An arginine on a helix of the target, a bacterial OsmC family protein, sits in the middle of the binding site, with a tyrosine and a histidine toward one end and a leucine and a proline-bearing loop toward the other. A 93-residue minibinder covers this surface with its first and fourth helices. None of the binders here has been made or tested, so all structures and binding effects are predictions.

Target sequence: MATISATYLGDLRVECTHNQSGTKIITDAPVDNHGKGEAFSPTDLCATALGTCAMTIIGLYCRNHGVDVTGAKMEITKTMVTEPRRIGRVEVVFIMPDRPYSQKEKTVIERAAQTCPVHLSLHPDVDQIFSFIWRQ

Starting binder sequence: SNEYREMLQIIMQLLEAHWQHDSSPRTVNRARRRILGVARDREDRRMIEEYFARVLRAGSEDEAAEIAAELLDYNMRRFRESQREEIARRARQ

Backbone model:
């Protein structure tokens, strides 16, 4: 069974189903590429995947060590380049919970993000920037 | 596959040891031997030796962890360089 099934809905929209769970998403082309901008674009999903992959790895390491990162937020910025049109940069700002994390915890968390499979899979010309805001 | 991926895992295990266990000289030297067993590039091996010498003489566990994080950052740069070299090699074929 395929991992994902997808149907082109017309008007540059695609509906995707995660076959095991039945969960669905819809993509739309961005306004600057002939779409309506009413949903995530495919490259928005790619940028989102980087952020969520890194956060999942952080979550796994933290859970295994009794460190609570629940409530962490991400602000993800995608920058496109030309020749050819492609993702040039993805910036992920991790806004960490207001808790007194130790220096060792900060050090490990920041490096764990870089081990995520999406980070390791993207073309090296994509500038992948992870930044952390530690409130304490 | 790419040796820098295997070395990355070893470096993260060393960093993780700081969370759960003391990074004793024995543990540090074991990680050093494992990484040198994987590393093939002569300059990388020299740099790894220098990073581990700094870790072993660090004055605190926090300092040691920061040096291990620098080694991870070095490894990531080399990983990206390796990716670029592989892409260039395929393009010439």
């Amino acid at each position: 069974m395929a991992t994902i099934s997808a149907t082109y809905l017309g008007d540059l929209r695609v509906e995707c189903t995660h076959n095991q769970s039945g969960t669905k998403i819809i993509t739309d082309a961005p306004v600057d590429n002939h779409g309506k901008g009413e949903a995530f674009s495919p490259t928005d999903l790619c940028a989102t995947a980087l952020g969520t992959c890194a956060m999942t790895i952080i979550g796994l390491y933290c859970r295994n060590h009794g460190v609570d990162v629940t409530g962490a937020k991400m602000e993800i910025t995608k920058t496109m380049v030309t020749e050819p049109r492609r993702i040039g940069r993805v910036e992920v700002v991790f806004i960490m919970p207001d808790r007194p994390y130790s220096q060792k915890e900060k050090t490990v968390i920041e490096r764990a993000a870089q081990t995520c499979p999406v980070h390791l899979s993207l073309h090296p010309d994509v500038d992948q920037i992870f930044s952390f805001i530690w409130r304490q | 596959s790419n040796e820098y991926r295997e070395m990355l895992q070893i470096i993260m295990q060393l960093l993780e040891a700081h969370w759960q266990h003391d990074s004793s000289p024995r543990t540090v030297n074991r990680a050093r031997r494992r990484i040198l067993g994987v590393a093939r590039d002569r300059e990388d091996r020299r740099m790894i030796e220098e990073y581990f010498a700094r870790v072993l003489r660090a004055g605190s566990e926090d300092e040691a962890a920061e040096i291990a994080a620098e080694l991870l950052d070095y490894n990531m740069r080399r990983f990206r360089e390796s990716q670029r070299e592989e892409i260039a090699r395929r393009a010439r074929q």

Each step makes one substitution in the template, the best binder so far, which is replaced only when a variant improves on it.

Step 1 is L72->Y, in binder helix 4, where the leucine rests against that central target arginine, R111. Predicted affinity decreases sharply, and the template keeps its leucine. The variant cannot be placed on the target with confidence, so there are no contacts to explain the loss, though the tyrosine's polar hydroxyl may be hard to accommodate here.

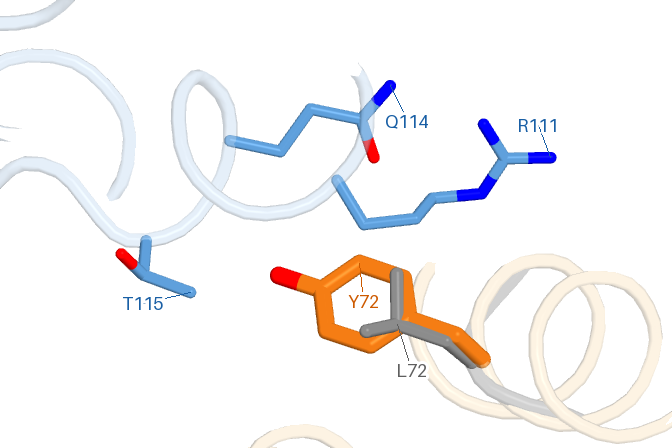
L72->Y beside target R111, Q114 and T115, with the old side chain in gray, the new one in orange and target residues in blue. The close-ups each come from a single predicted structure, whose polar contacts are dashed; a bond that most other predictions lack is treated as absent in the text.

Step 2, Q20->D, changes a helix 1 glutamine that lies against target H65. The variant is a better predicted binder and becomes the template. D20 hydrogen-bonds to H65, and binder W19 gains contact with target V67. A short carboxylate is a good acceptor for a histidine NH, which probably accounts for the gain.

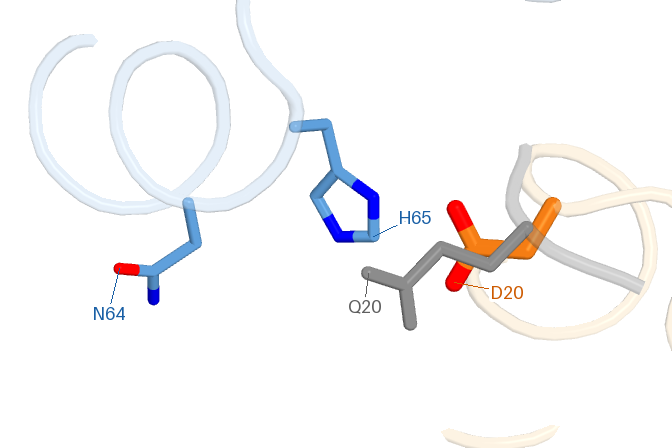
Q20->D with target N64 and H65.

In step 3, F79->D replaces a helix 4 phenylalanine that covers target L120. The result is a far poorer predicted binder, so F79 stays. No reliable bound arrangement emerges. A charged carboxylate is costly to strip of water and is presumably a poor partner for a leucine side chain.

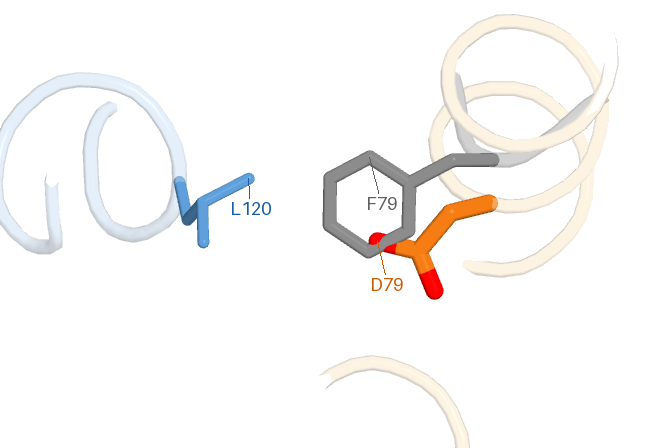
F79->D with target L120.

Step 4 tries L72->F on the leucine that touches target R111. Predicted affinity increases, and the substitution is carried forward. The ring keeps R111 and extends to target Q114 and T115, suggesting that a broad nonpolar face suits this stretch of helix. Other contacts shift too: binder M76 reaches target Q114 and H119, and binder R5 hydrogen-bonds to the backbone of target L120. Meanwhile binder L8 leaves T115 and L120, and binder E66 loses a hydrogen bond to target Q103.

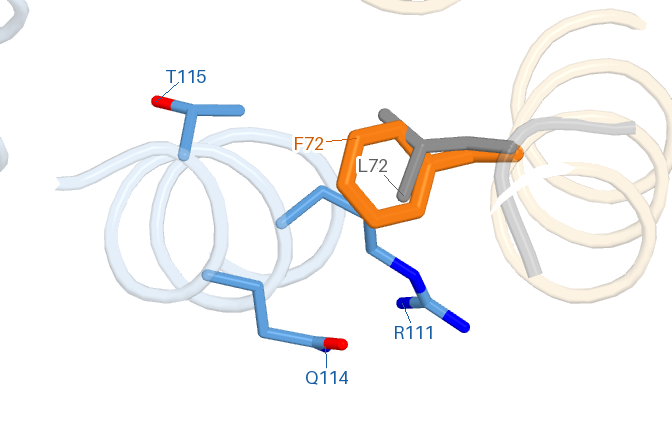
L72->F with target R111, Q114 and T115.

Step 5, H21->G, removes a side chain that hydrogen-bonds to target K104 from the loop after helix 1. Predicted affinity is essentially unchanged, and H21 remains. Glycine only grazes K104 and the bond from binder R5 to target L120 lapses, but binder E61 forms a salt bridge with the lysine, which may compensate.

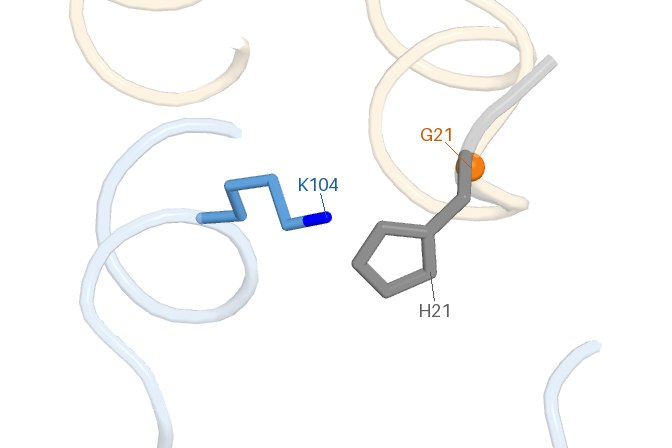
H21->G with target K104.

With F72->Y, step 6 adds a hydroxyl to the ring lying across target R111, Q114 and T115. There is a large decrease in predicted affinity, and phenylalanine is retained. Tyrosine touches the same residues, so the contacts do not explain the loss. Since it also fares badly in step 1, a reasonable inference is that the hydroxyl is crowded or buried without a partner.

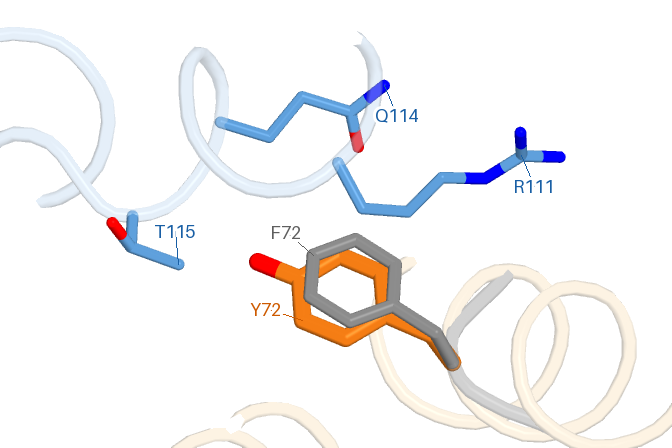
F72->Y with target R111, Q114 and T115.

Step 7 makes E16->Q in helix 1, where the glutamate lies along target Y61 and H65 and hydrogen-bonds to the histidine. This gives a poorer predicted binder, which is set aside. Glutamine still touches both rings but makes no hydrogen bond, and binder R5 loses its bond to target L120. The two side chains are nearly the same shape, so H65 appears to prefer a carboxylate to an amide, as it does at binder position 20.

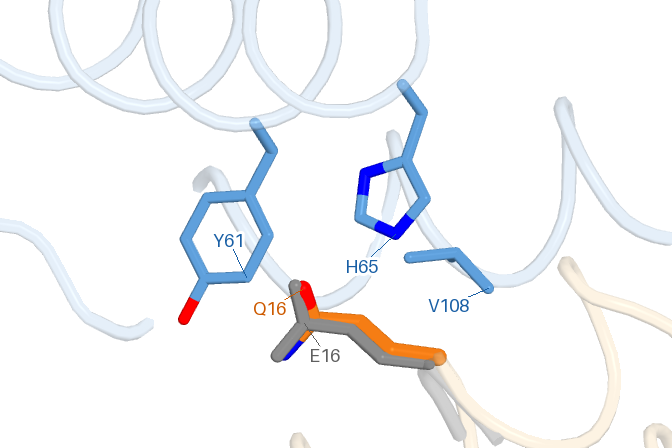
E16->Q with target Y61, H65 and V108.

Step 8, L15->I, exchanges a helix 1 leucine in contact with target R111 for its isomer. Predicted affinity decreases, leaving the template as it is. Isoleucine loses R111 and only brushes target V108. Moving the branch closer to the backbone probably withdraws bulk from where it meets the target.

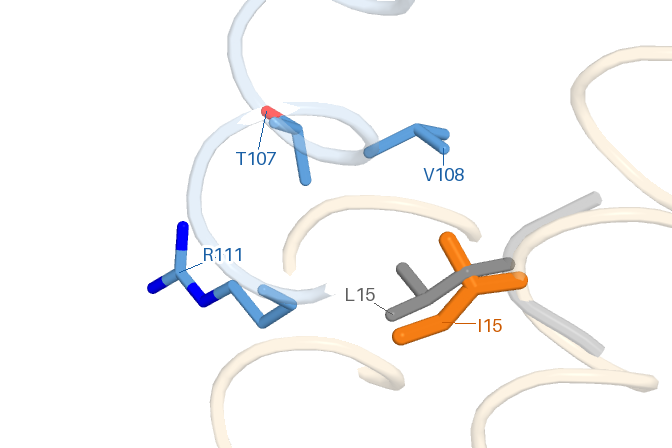
L15->I with target T107, V108 and R111.

Near the start of helix 1, step 9 applies R5->L to the arginine that hydrogen-bonds to the backbone of target L120. The variant is a better predicted binder and takes over as the template. L5 nestles against L120, while binder L8 regains target T115 and binder L15 settles against target V108. Nonpolar packing seems to be worth more here than a hydrogen bond from a long, flexible side chain.

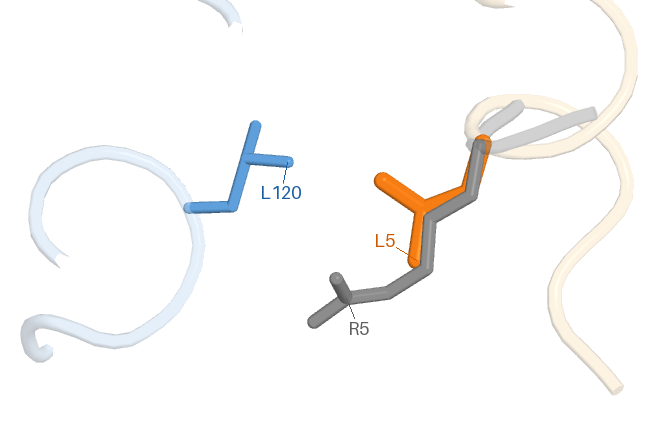
R5->L with target L120.

Step 10, E66->A, trims a helix 4 glutamate that only skims target Q103 and T107. Predicted affinity holds level, and the substitution is not adopted. Alanine has no consistent contact with the target, so the glutamate was probably contributing little.

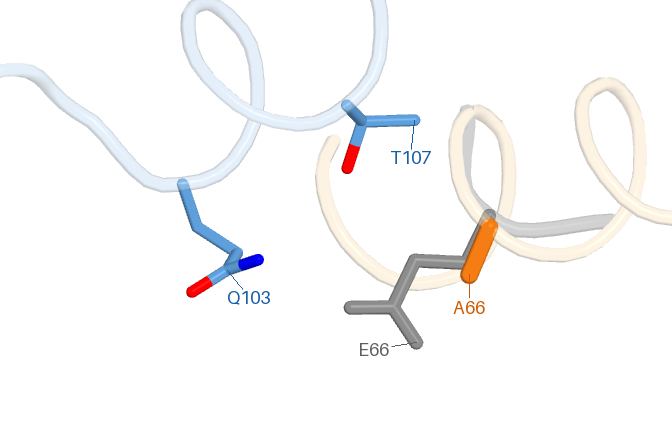
E66->A with target Q103 and T107.

Step 11 is M12->V, at a helix 1 methionine that reaches among target Y61, R111, A112 and T115. Valine makes a poorer predicted binder, and M12 stays. Only the Y61 contact survives at this position; binder L8 also loses T115, and binder W19 loses Y61. A short, branched side chain apparently cannot span the two target helices as methionine does.

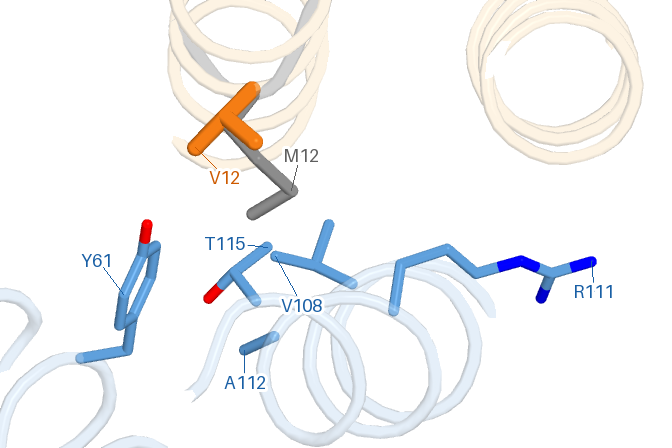
M12->V with target Y61, V108, R111, A112 and T115.

In step 12, E61->D shortens a glutamate of binder helix 4 that is in marginal contact with target K104. No appreciable change in predicted affinity follows, so the template keeps E61. Aspartate does form a salt bridge with K104, but an ion pair at the rim competes with water and may bring little net benefit.

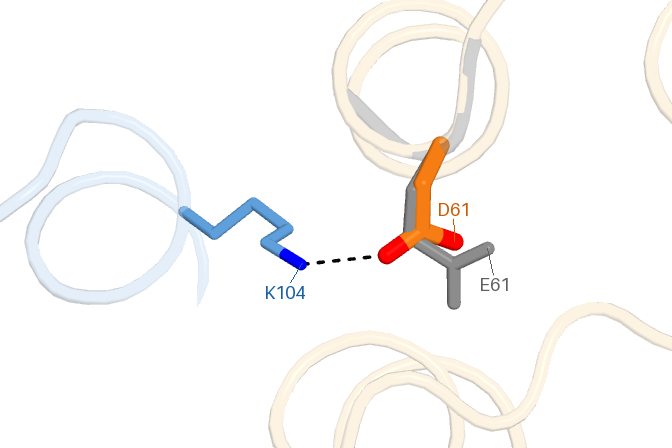
E61->D with target K104.

Step 13 makes the opposite exchange next door, D62->E, where the binder's aspartate likewise hardly reaches target K104. The two versions are about equal as predicted binders, and D62 remains. The longer glutamate leans on the lysine, but contact between such mobile side chains is probably worth little.

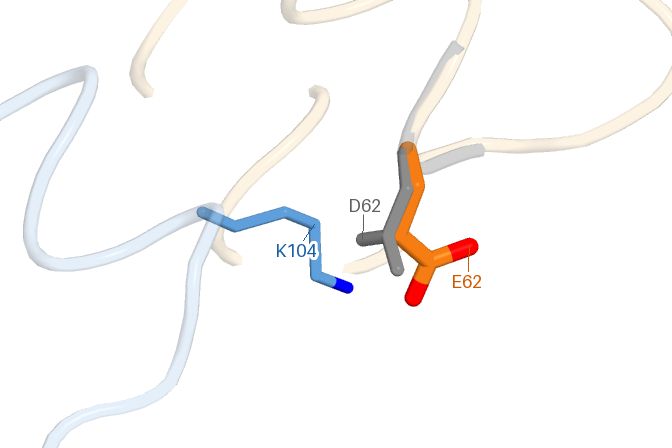
D62->E with target K104.

Step 14, R80->N, alters a helix 4 arginine that hydrogen-bonds to both the backbone and the side chain of target H119. Predicted affinity decreases steeply, and the variant is dropped. Asparagine loses these bonds and merely grazes target P124, although binder M76 picks up target L120. An amide can donate hydrogen bonds, but this one seems too short to deliver them to H119.

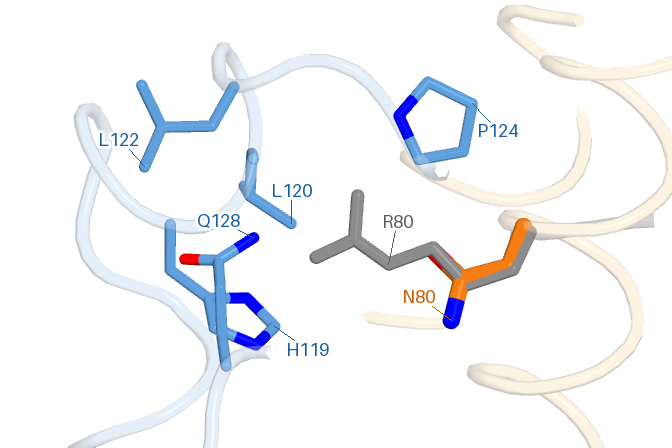
R80->N with target H119, L120, L122, P124 and Q128.

Step 15 tries R80->S at the same partner of target H119. Serine also yields a far poorer predicted binder, so R80 is kept. It has only a glancing contact with target P124, and binder L15 slips away from target V108. Together, the two replacements suggest that polarity alone is insufficient without arginine's reach and perhaps its charge.

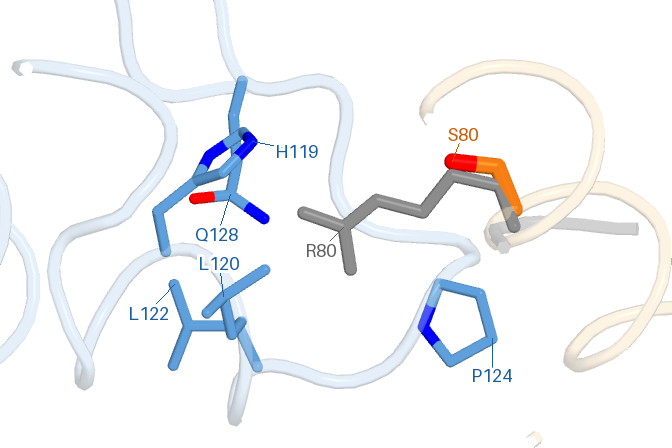
R80->S with target H119, L120, L122, P124 and Q128.

Step 16, H18->I, changes a histidine late in helix 1 that scarcely meets target K104. Predicted affinity increases, and I18 joins the template. The backbones of binder I18 and W19 now hydrogen-bond to K104, binder E61 forms a salt bridge with it, and binder D62 touches target Q103. Because isoleucine engages through its main chain, the benefit is probably indirect, perhaps letting the lysine settle against the carbonyls at the end of the helix.

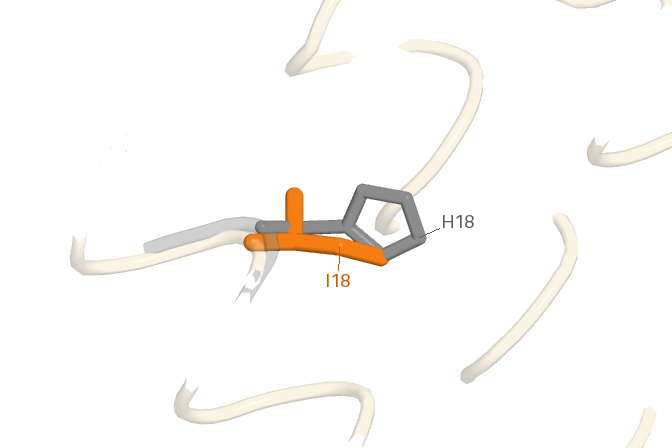
H18->I, with no target residue near enough to be drawn.

In step 17, L15->F enlarges the helix 1 leucine that now rests on target V108. The outcome is a poorer predicted binder, and leucine stays. The ring touches V108 and target R111, and binder L8, E16 and I18 gain contacts. However, packing is lost between binder M12 and target R111, binder E16 and target Y61, and binder W19 and target C62. The ring may displace its neighbours; taken with the isoleucine result, this points to a position that selects for shape.

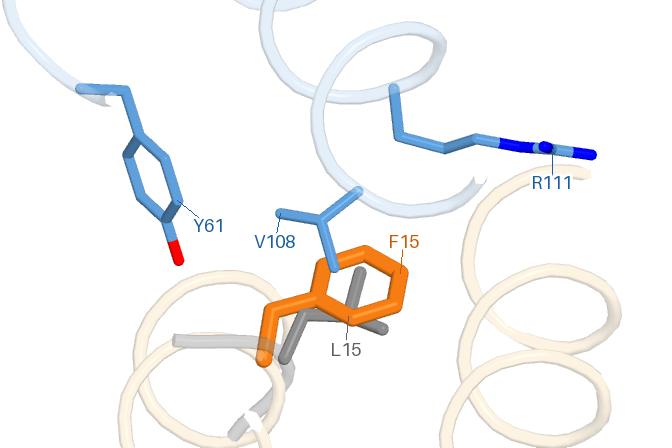
L15->F with target Y61, V108 and R111.

Step 18 repeats E61->D, now in a template whose glutamate already forms a salt bridge with target K104. Predicted affinity stays about the same, and E61 is retained. Aspartate preserves the bridge, while binder A65 meets K104 and binder M76 meets target L120. Either acid seems to serve at this edge.

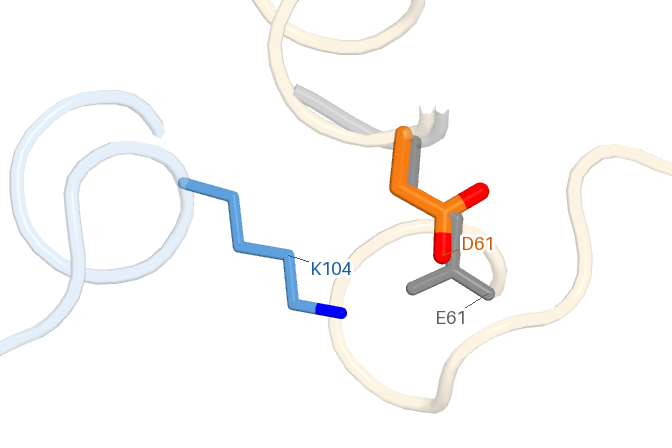
E61->D in the I18 template, with target K104.

Step 19, W19->N, replaces a helix 1 tryptophan that sits among target Y61, C62, H65, V67, E105 and V108, with its backbone hydrogen-bonded to target K104. Predicted affinity decreases, and the template keeps W19. Asparagine bonds to the backbone of K104 and touches K104, E105 and V108, but gives up the side of the pocket from Y61 to V67. Binder M12 also loses Y61, and binder E16 loses its hold on H65. The large indole probably both fills the pocket and keeps its neighbours seated.

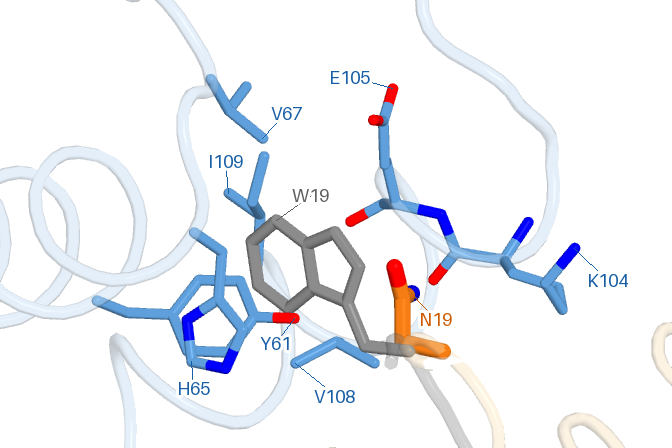
W19->N with target Y61, H65, V67, K104, E105, V108 and I109.

The best design of the series carries R5->L/H18->I/Q20->D/L72->F. It is a far better predicted binder than the start, and its interface is modelled with confidence.

Final binder sequence: SNEYLEMLQIIMQLLEAIWDHDSSPRTVNRARRRILGVARDREDRRMIEEYFARVLRAGSEDEAAEIAAELFDYNMRRFRESQREEIARRARQ

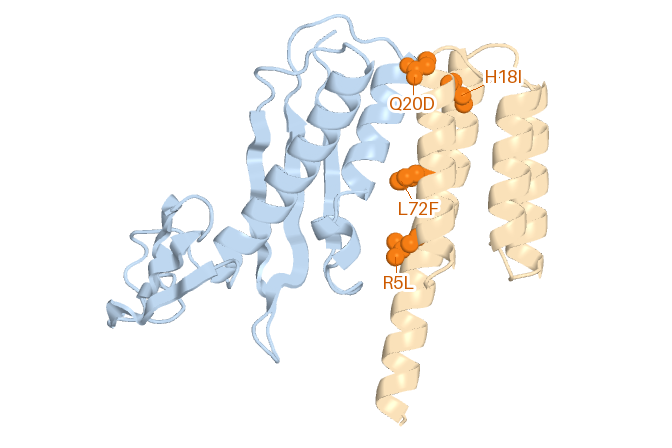
The whole final complex, with the target in pale blue, the binder in pale orange and the side chains that differ from the start as orange spheres.

On binder helix 1, the predictions favor well-fitted nonpolar side chains: tryptophan at 19 between target Y61 and V108, a long methionine at 12, leucine at 15, and leucine at 5 against target L120. They favor carboxylates over amides at 16 and 20, both facing target H65, and isoleucine over histidine at 18, where the backbone meets target K104. On helix 4, they favor phenylalanine at 72 across target R111, Q114 and T115, phenylalanine at 79 on L120, and arginine at 80 to reach target H119. Binder D73 and R84 form modelled salt bridges with target R111 and D125 respectively, though no step tests them.

The largest predicted losses, and so the changes most worth avoiding, come from tyrosine at binder position 72, aspartate at 79 and short polar residues at 80. Smaller side chains at 12 or 19, and isoleucine or phenylalanine at 15, also lower predicted affinity. Binder positions 21, 61, 62 and 66, at the rim, tolerate the substitutions tried but gain nothing from them.